The binder covers a patch of loops and helices on a DUF1353 domain-containing protein from Entomomonas. A loop bearing histidine, arginine and phenylalanine forms the middle of the site and leads into a positively charged helix, with a strand and loop segment and the target's C-terminal tail completing the surface. The binder is an antibody Fv. All structures and binding effects described here are computed, and none has been measured.

Target sequence: MPFLNDLILKVIPNGTWQLAEPLTYDHPKYGLINVPSGFTTDLASIPRIAWRIVNPSTPGTRRPAVIHDYIYNHLTHRFGRKQADKIFYDALRECGTNYLLANSMYFAVRIGGKGSWQD

Starting Fv: VH: QVQLQESGPGLVKPSETLSLTCTVSGYPIKKRDYLGWIRQPPGKGLEWIGSITGRGNTLYNPSLKTRVTISVDTSKNQFSLKLSSVTAADTAVYYCARWVYENSEDESEPDKLKEIWGQGTMVTVSS VL: QSALTQPPSASGSPGQSVTISCTGTSSNIGYLNFVSWYQQHPGKAPKLMIYEVSKRPSGVPDRFSGSKSGNTASLTVSGLQAEDEADYYCSSPDHYDYLVFGGGTKLTVL

Modelled complex:
Amino acid sequence: MPFLNDLILKVIPNGTWQLAEPLTYDHPKYGLINVPSGFTTDLASIPRIAWRIVNPSTPGTRRPAVIHDYIYNHLTHRFGRKQADKIFYDALRECGTNYLLANSMYFAVRIGGKGSWQD
Amino acid sequence: QVQLQESGPGLVKPSETLSLTCTVSGYPIKKRDYLGWIRQPPGKGLEWIGSITGRGNTLYNPSLKTRVTISVDTSKNQFSLKLSSVTAADTAVYYCARWVYENSEDESEPDKLKEIWGQGTMVTVSS
Amino acid sequence: QSALTQPPSASGSPGQSVTISCTGTSSNIGYLNFVSWYQQHPGKAPKLMIYEVSKRPSGVPDRFSGSKSGNTASLTVSGLQAEDEADYYCSSPDHYDYLVFGGGTKLTVL
């Protein structure tokens, strides 16, 4: 329900991932957030230090990471960084990430995402 | 103070390409900046043409998409608009603008939208 | 032509309140909470007065307020002053993040 579809990716030569199909997240407060097909991401919305806590294979974390990365790269005119990081937390919880893990990931992006937001 | 200034020819012949540059001063364009072009025909309303991020990611108004190219040059601190195959309907004041939410250092304070417009430049399409 | 519908004119006397409507669809105003309002004096660029339906940028007086119900957003200007005479435009992204504008409202201060 919060995500309208599954994440479908293809690997491209530079070690990044490209959406083969769009990804749509229906946020209860902000409405639809649409990530178009062709969007490329390295799935590194989470700082590398936090990867010791969460690996990219952790169930239910990839779609929230794609949404978060898309907001950081394309939607800085709609959301501040605090809102973007809260949306990430909300998406994690809705995809079944437990409270402690979701908060740890939220904290990681709050601390580590400043450079990525404005670099 | 951050300022945006449009520049380019004020007169363009039909079927040619309208080309404008927006120069940003007082602030270096950052990769996540959201930069856009809006136009206003004389006596009429505002129309969004398209946008570009500082990384070069674009989004275009579907009604203009086949004729529009927006680009950014961070080394010159500029972004540009090209509109091909112009007609009299493209006569308008053209504005450049910047949108971004600025981070608050205080976690209890919300991030706030910062939006800055250029003064606009009139472009007339005429023989 | 305009994706968002505004009345072409509005008027009020000094000190009164005036409300300007902006009606869209379920794919923009009716679904998203990103309505903006702009004030434009003749020969000047638009100035942002309201964003996210009801938030004011720094320096915009609190007599400017915004609200939304269903597919309709509203800008209210209270304590009307002569300098408030201008054109007012609403805007919203749609669900594809395309930015759409209202046709504008000429506010006259009597």

Numbering runs sequentially along each chain and follows no antibody scheme. Binder residues are marked VH or VL, and unmarked residues are the target's. Each design is compared with the parent sequence, the best up to that point.

## Design 1: VL positions 31 and 34

VL Tyr31Trp with VL Phe34Asp is predicted to be neutral, so the parent sequence stays. Both sit in CDR-L1. The tryptophan gives up the tyrosine's hydrogen bond to Asp26, but lies against Thr24 and Leu32 and bonds to the Leu32 backbone. The aspartate trades packing against Arg78 and Phe79 for a salt bridge to Arg78. The gains and losses may simply cancel.

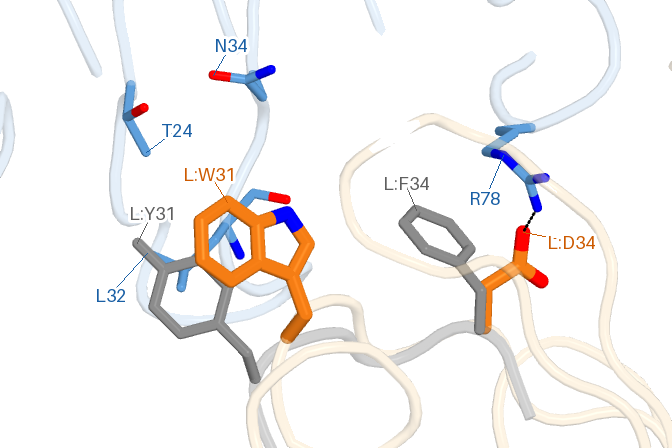
VL Tyr31Trp and VL Phe34Asp near Thr24, Leu32, Asn34 and Arg78, with the old binder laid onto the new pose, old side chains gray, new ones orange and target residues blue. The close-ups each come from a single predicted structure, whose polar contacts are dashed; some don't hold up in repeat predictions, and the text doesn't count them.

## Design 2: VH position 34 and VL position 97

Combining VH Tyr34Leu with VL Asp97Leu ranks far worse. In the parent sequence, the CDR-H1 tyrosine rests against His77, while the CDR-L3 aspartate hydrogen-bonds to His77 and pairs with Arg78. The variant cannot be placed reliably on the target, so its contacts are unknown. Both changes probably weaken the hold on the central loop.

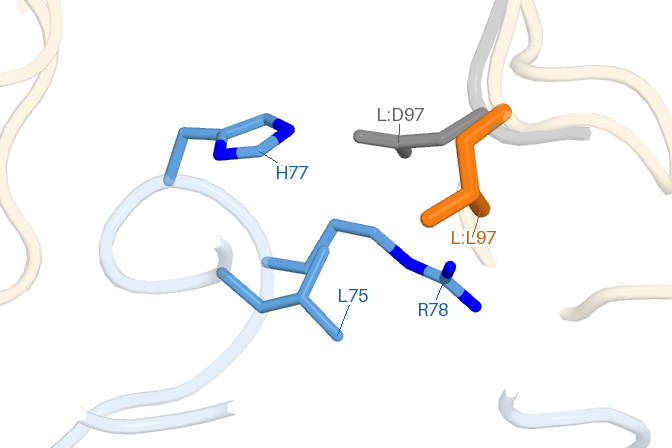
VL Asp97Leu beside Leu75, His77 and Arg78, with the variant laid onto the earlier pose.

## Design 3: VH position 32

VH Arg32Asn, alone in CDR-H1, is predicted to be strongly beneficial and is carried forward. The arginine bonds to Asn73 and the backbones of Tyr72, Ser116 and Trp117. Asparagine loses these bonds, keeps its backbone bond to Thr76, and nestles against Thr76, Trp117 and Gln118. VH Arg55 in CDR-H2 now takes over those same backbone partners, which suggests that the two arginines were competing for one spot.

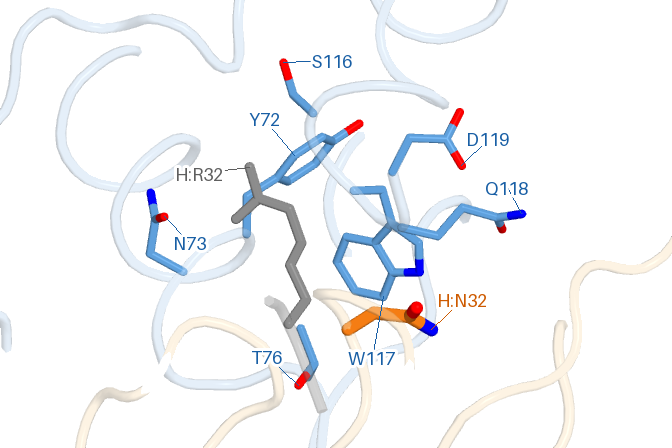
VH Arg32Asn among Tyr72, Asn73, Thr76, Ser116, Trp117 and Gln118.

## Design 4: VH position 111

The single change VH Asp111Asn is predicted to be severely damaging. This CDR-H3 aspartate bonds to the backbones of Arg81 and Lys82, forms a salt bridge with Lys82, and reaches Gln83 through its own backbone. Asparagine retains only the contact with Gly80. Exposed backbone amides at the start of a helix suit a carboxylate, and a neutral side chain of the same size apparently cannot substitute.

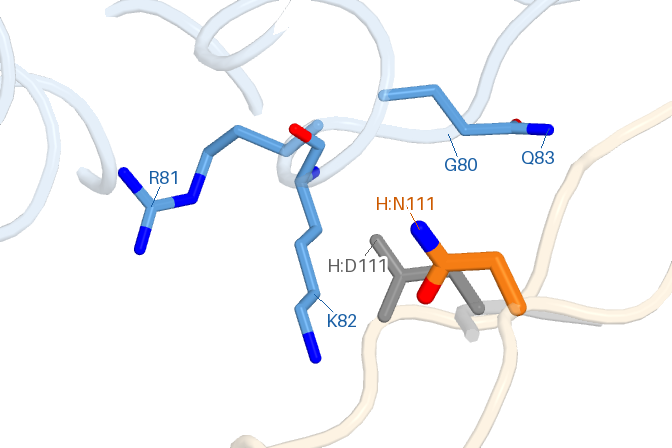
VH Asp111Asn beside Gly80, Arg81, Lys82 and Gln83.

## Design 5: VH position 111 and VL position 97

With VH Asp111Val and VL Asp97Ile, the design ranks far worse. No dependable model of the complex emerges. Neither aliphatic side chain can reproduce the aspartates' polar bonds, to the helix start or to His77 and Arg78, which is the likely cause.

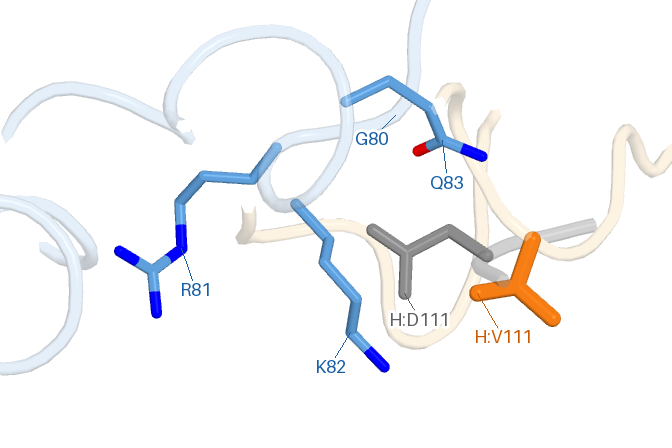
VH Asp111Val near Gly80 through Gln83, with the variant laid onto the earlier pose.

## Design 6: VH positions 30 and 34

VH Lys30Tyr plus VH Tyr34Ser is predicted to be highly deleterious. Again the binding geometry is uncertain. In the parent sequence VH Lys30 only grazes Gln118, whereas VH Tyr34 lies against His77, so loss of that ring is the likelier cause, though the pair does not isolate it.

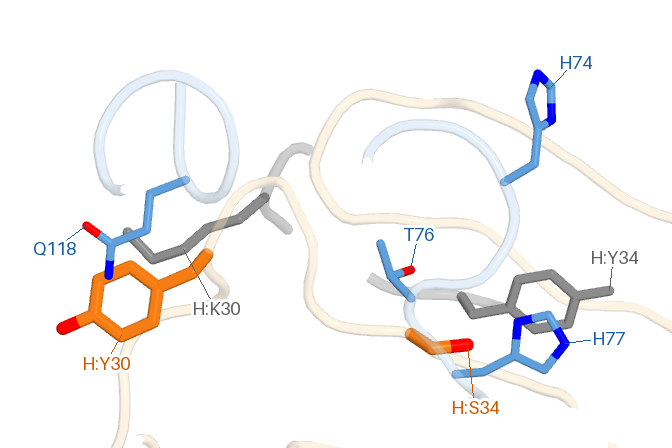
VH Tyr34Ser and VH Lys30Tyr with His74, Thr76, His77 and Gln118.

## Design 7: VH positions 31 and 34

Pairing VH Lys31Gln with VH Tyr34Ser ranks far worse. The contacts explain little: glutamine keeps the lysine's interactions with Gln118 and Asp119, and serine still touches His77. Elsewhere, VH Arg55 loses its bond to Tyr72 and VL Glu52 gains one to Gln83. Serine is common to this design and the previous one, hinting that His77 needs a broader surface to rest on.

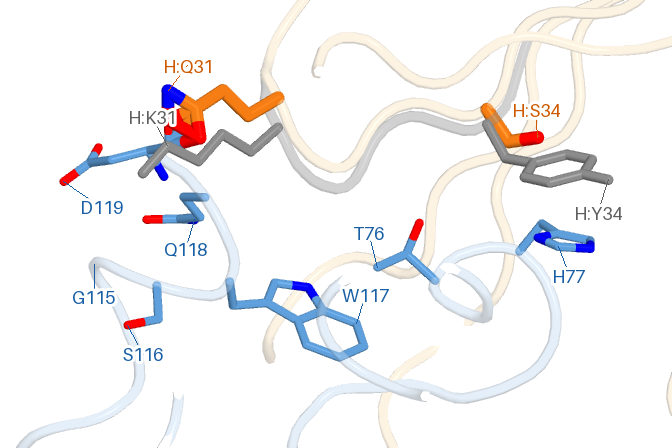
VH Lys31Gln and VH Tyr34Ser with Thr76, His77 and Gly115 through Asp119.

## Design 8: VH positions 99 and 103

VH Trp99Arg and VH Asn103Glu, both in CDR-H3, are together predicted to be advantageous and enter the parent sequence. The arginine stays against His77 and adds a hydrogen bond to its backbone. The glutamate exchanges a bond to Gln118 for salt bridges with Arg81 and Arg110 and contact with Lys82, although VH Asp111 loses its own salt bridge to Lys82. Another acid plausibly suits this basic patch, but either change could supply the gain.

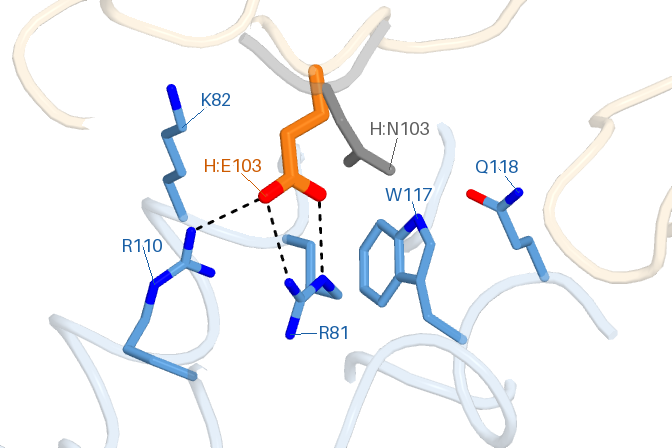
VH Asn103Glu with Arg81, Lys82, Arg110, Trp117 and Gln118.

## Design 9: VH positions 32 and 111

The design carrying VH Asn32Ser and VH Asp111Glu ranks worse. Locally both look reasonable: serine keeps the asparagine's contacts and adds a backbone bond with Trp117, and glutamate bonds to the backbone from Arg81 through Gln83. However, VH Glu103 loses Arg110 and Lys82, and VH Tyr101 comes away from His77. The longer acid may hold the helix at the cost of shifting the rest of CDR-H3.

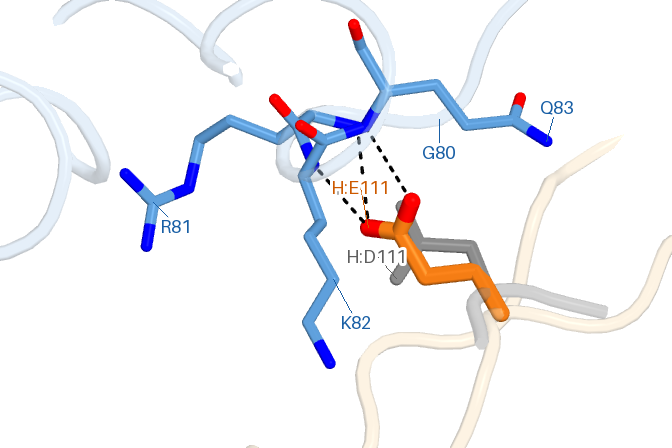
VH Asp111Glu beside Gly80, Arg81, Lys82 and Gln83.

## Design 10: VH position 32 and VL position 97

VH Asn32Gln with VL Asp97Phe is predicted to be very damaging. Glutamine preserves the asparagine's contacts and adds a backbone bond with Trp117. Phenylalanine leans on Leu75 and Arg78 but forfeits the hydrogen bond to His77 and the salt bridge to Arg78. Suspicion therefore falls on the VL change, where packing seems a poor replacement for polar pairing.

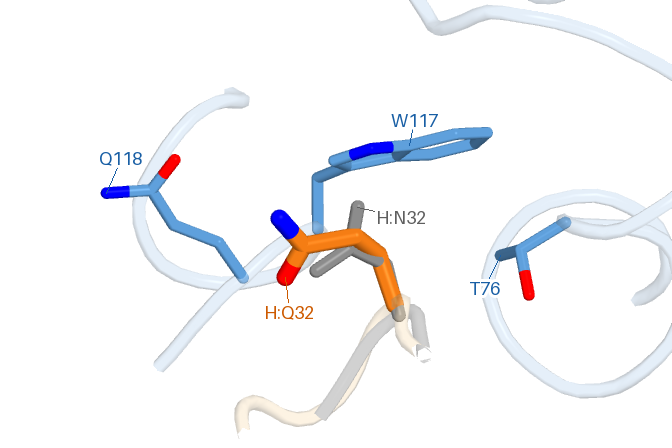
VH Asn32Gln with Thr76, Trp117 and Gln118.

## Design 11: VH positions 32 and 57

Introducing VH Asn32Ile and VH Asn57Arg is predicted to be deleterious. Isoleucine touches only Trp117, losing Thr76 and Gln118, and the neighbouring VH Lys30 and VH Lys31 also let go of Gln118. In CDR-H2, the arginine keeps the bond to the Asn73 backbone but loses contact with His74. A branched hydrophobic residue may unsettle CDR-H1, though the arginine could contribute too.

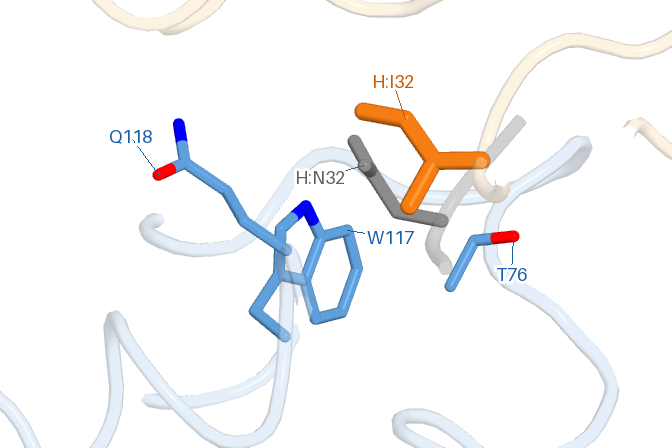
VH Asn32Ile with Thr76, Trp117 and Gln118.

## Design 12: VH position 58 and VL position 34

VH Thr58Pro with VL Phe34Tyr ranks about the same, leaving the parent sequence unchanged. VH position 58 makes no consistent contact with either side chain. The tyrosine stays on Arg78 and bonds to its backbone, but leaves Phe79. VH Tyr101 loses its bond to that backbone and VH Arg99 loses His77, perhaps offsetting gains that include a salt bridge from VH Lys30 to Asp119.

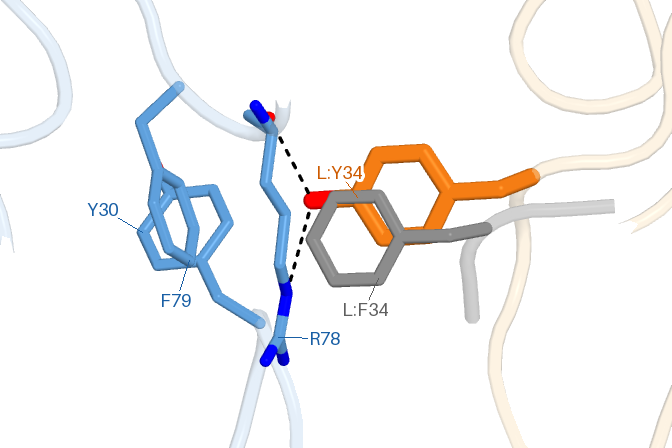
VL Phe34Tyr with Tyr30, Arg78 and Phe79.

## Design 13: position 34 of VH and VL

VH Tyr34His together with VL Phe34Tyr is predicted to be tolerated, with no clear gain, and is not carried forward. The VL tyrosine makes the same trade around Arg78 as before. The VH histidine remains against His77. Set beside the leucine and serine designs, this suggests that a flat aromatic ring is what matters at VH position 34.

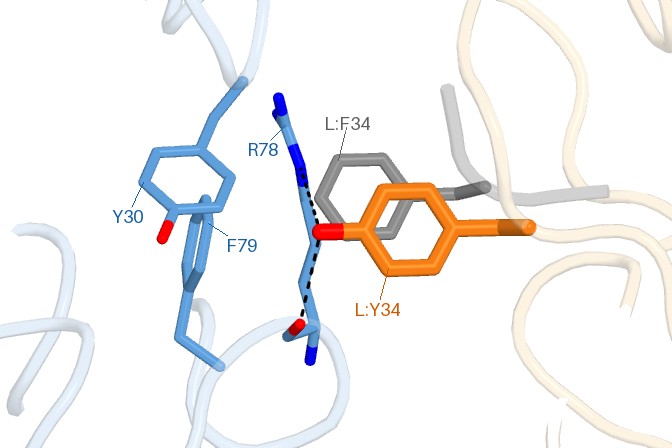
VL Phe34Tyr in this design, beside Tyr30, Arg78 and Phe79.

## Design 14: VL positions 31 and 95

VL Tyr31Arg with VL His95Ile ranks better, and both changes are kept. In the parent sequence the tyrosine now only rests on Leu32. Arginine retains that contact and adds a backbone bond with Leu32 and a salt bridge to Asp26, while nearby VL Asn33 engages Tyr30. The CDR-L3 isoleucine merely brushes Leu32 and Asn34, so the arginine is the likelier contributor, though it is not tested alone. The gain comes despite VL Lys55 approaching the like-charged Lys29 and VH Lys30 leaving Gln118.

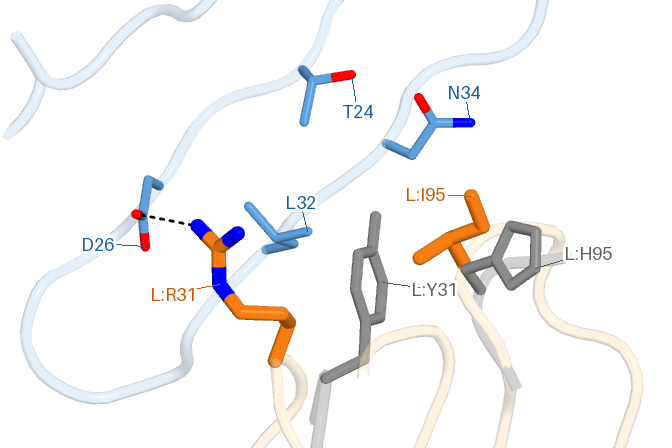
VL Tyr31Arg and VL His95Ile with Thr24, Asp26, Leu32 and Asn34.

## The resulting Fv

Design 14 is the best of the series and ranks far better than the start. It carries VH Arg32Asn, VH Trp99Arg, VH Asn103Glu, VL Tyr31Arg and VL His95Ile.

Final Fv: VH: QVQLQESGPGLVKPSETLSLTCTVSGYPIKKNDYLGWIRQPPGKGLEWIGSITGRGNTLYNPSLKTRVTISVDTSKNQFSLKLSSVTAADTAVYYCARRVYEESEDESEPDKLKEIWGQGTMVTVSS VL: QSALTQPPSASGSPGQSVTISCTGTSSNIGRLNFVSWYQQHPGKAPKLMIYEVSKRPSGVPDRFSGSKSGNTASLTVSGLQAEDEADYYCSSPDIYDYLVFGGGTKLTVL

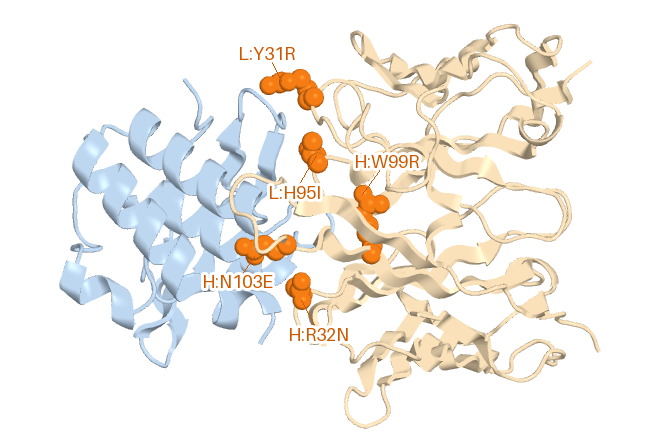
The whole final complex, with the target pale blue, the binder pale orange and side chains that differ from the start as orange spheres.

## What the target wants

The predictions favor a binder anchored on the stretch from His77 to Lys82. The clearest requirement is aspartate at VH 111, facing the helix start, where even asparagine is very costly. Paired changes also point to aspartate at VL 97 for His77 and Arg78, and to an aromatic ring, tyrosine or histidine, at VH 34.

Around that core, they favor asparagine over arginine at VH 32, leaving the Ser116 and Trp117 backbone to VH Arg55. Complementary charges appear helpful, although each arrives with a second change: glutamate at VH 103 facing Arg81 and Arg110, alongside arginine at VH 99, and arginine at VL 31 facing Asp26, alongside isoleucine at VL 95. VL 34 and VH 58 look permissive. The predictions argue against hydrophobic replacements for either anchoring aspartate, and against small or aliphatic residues at VH 34.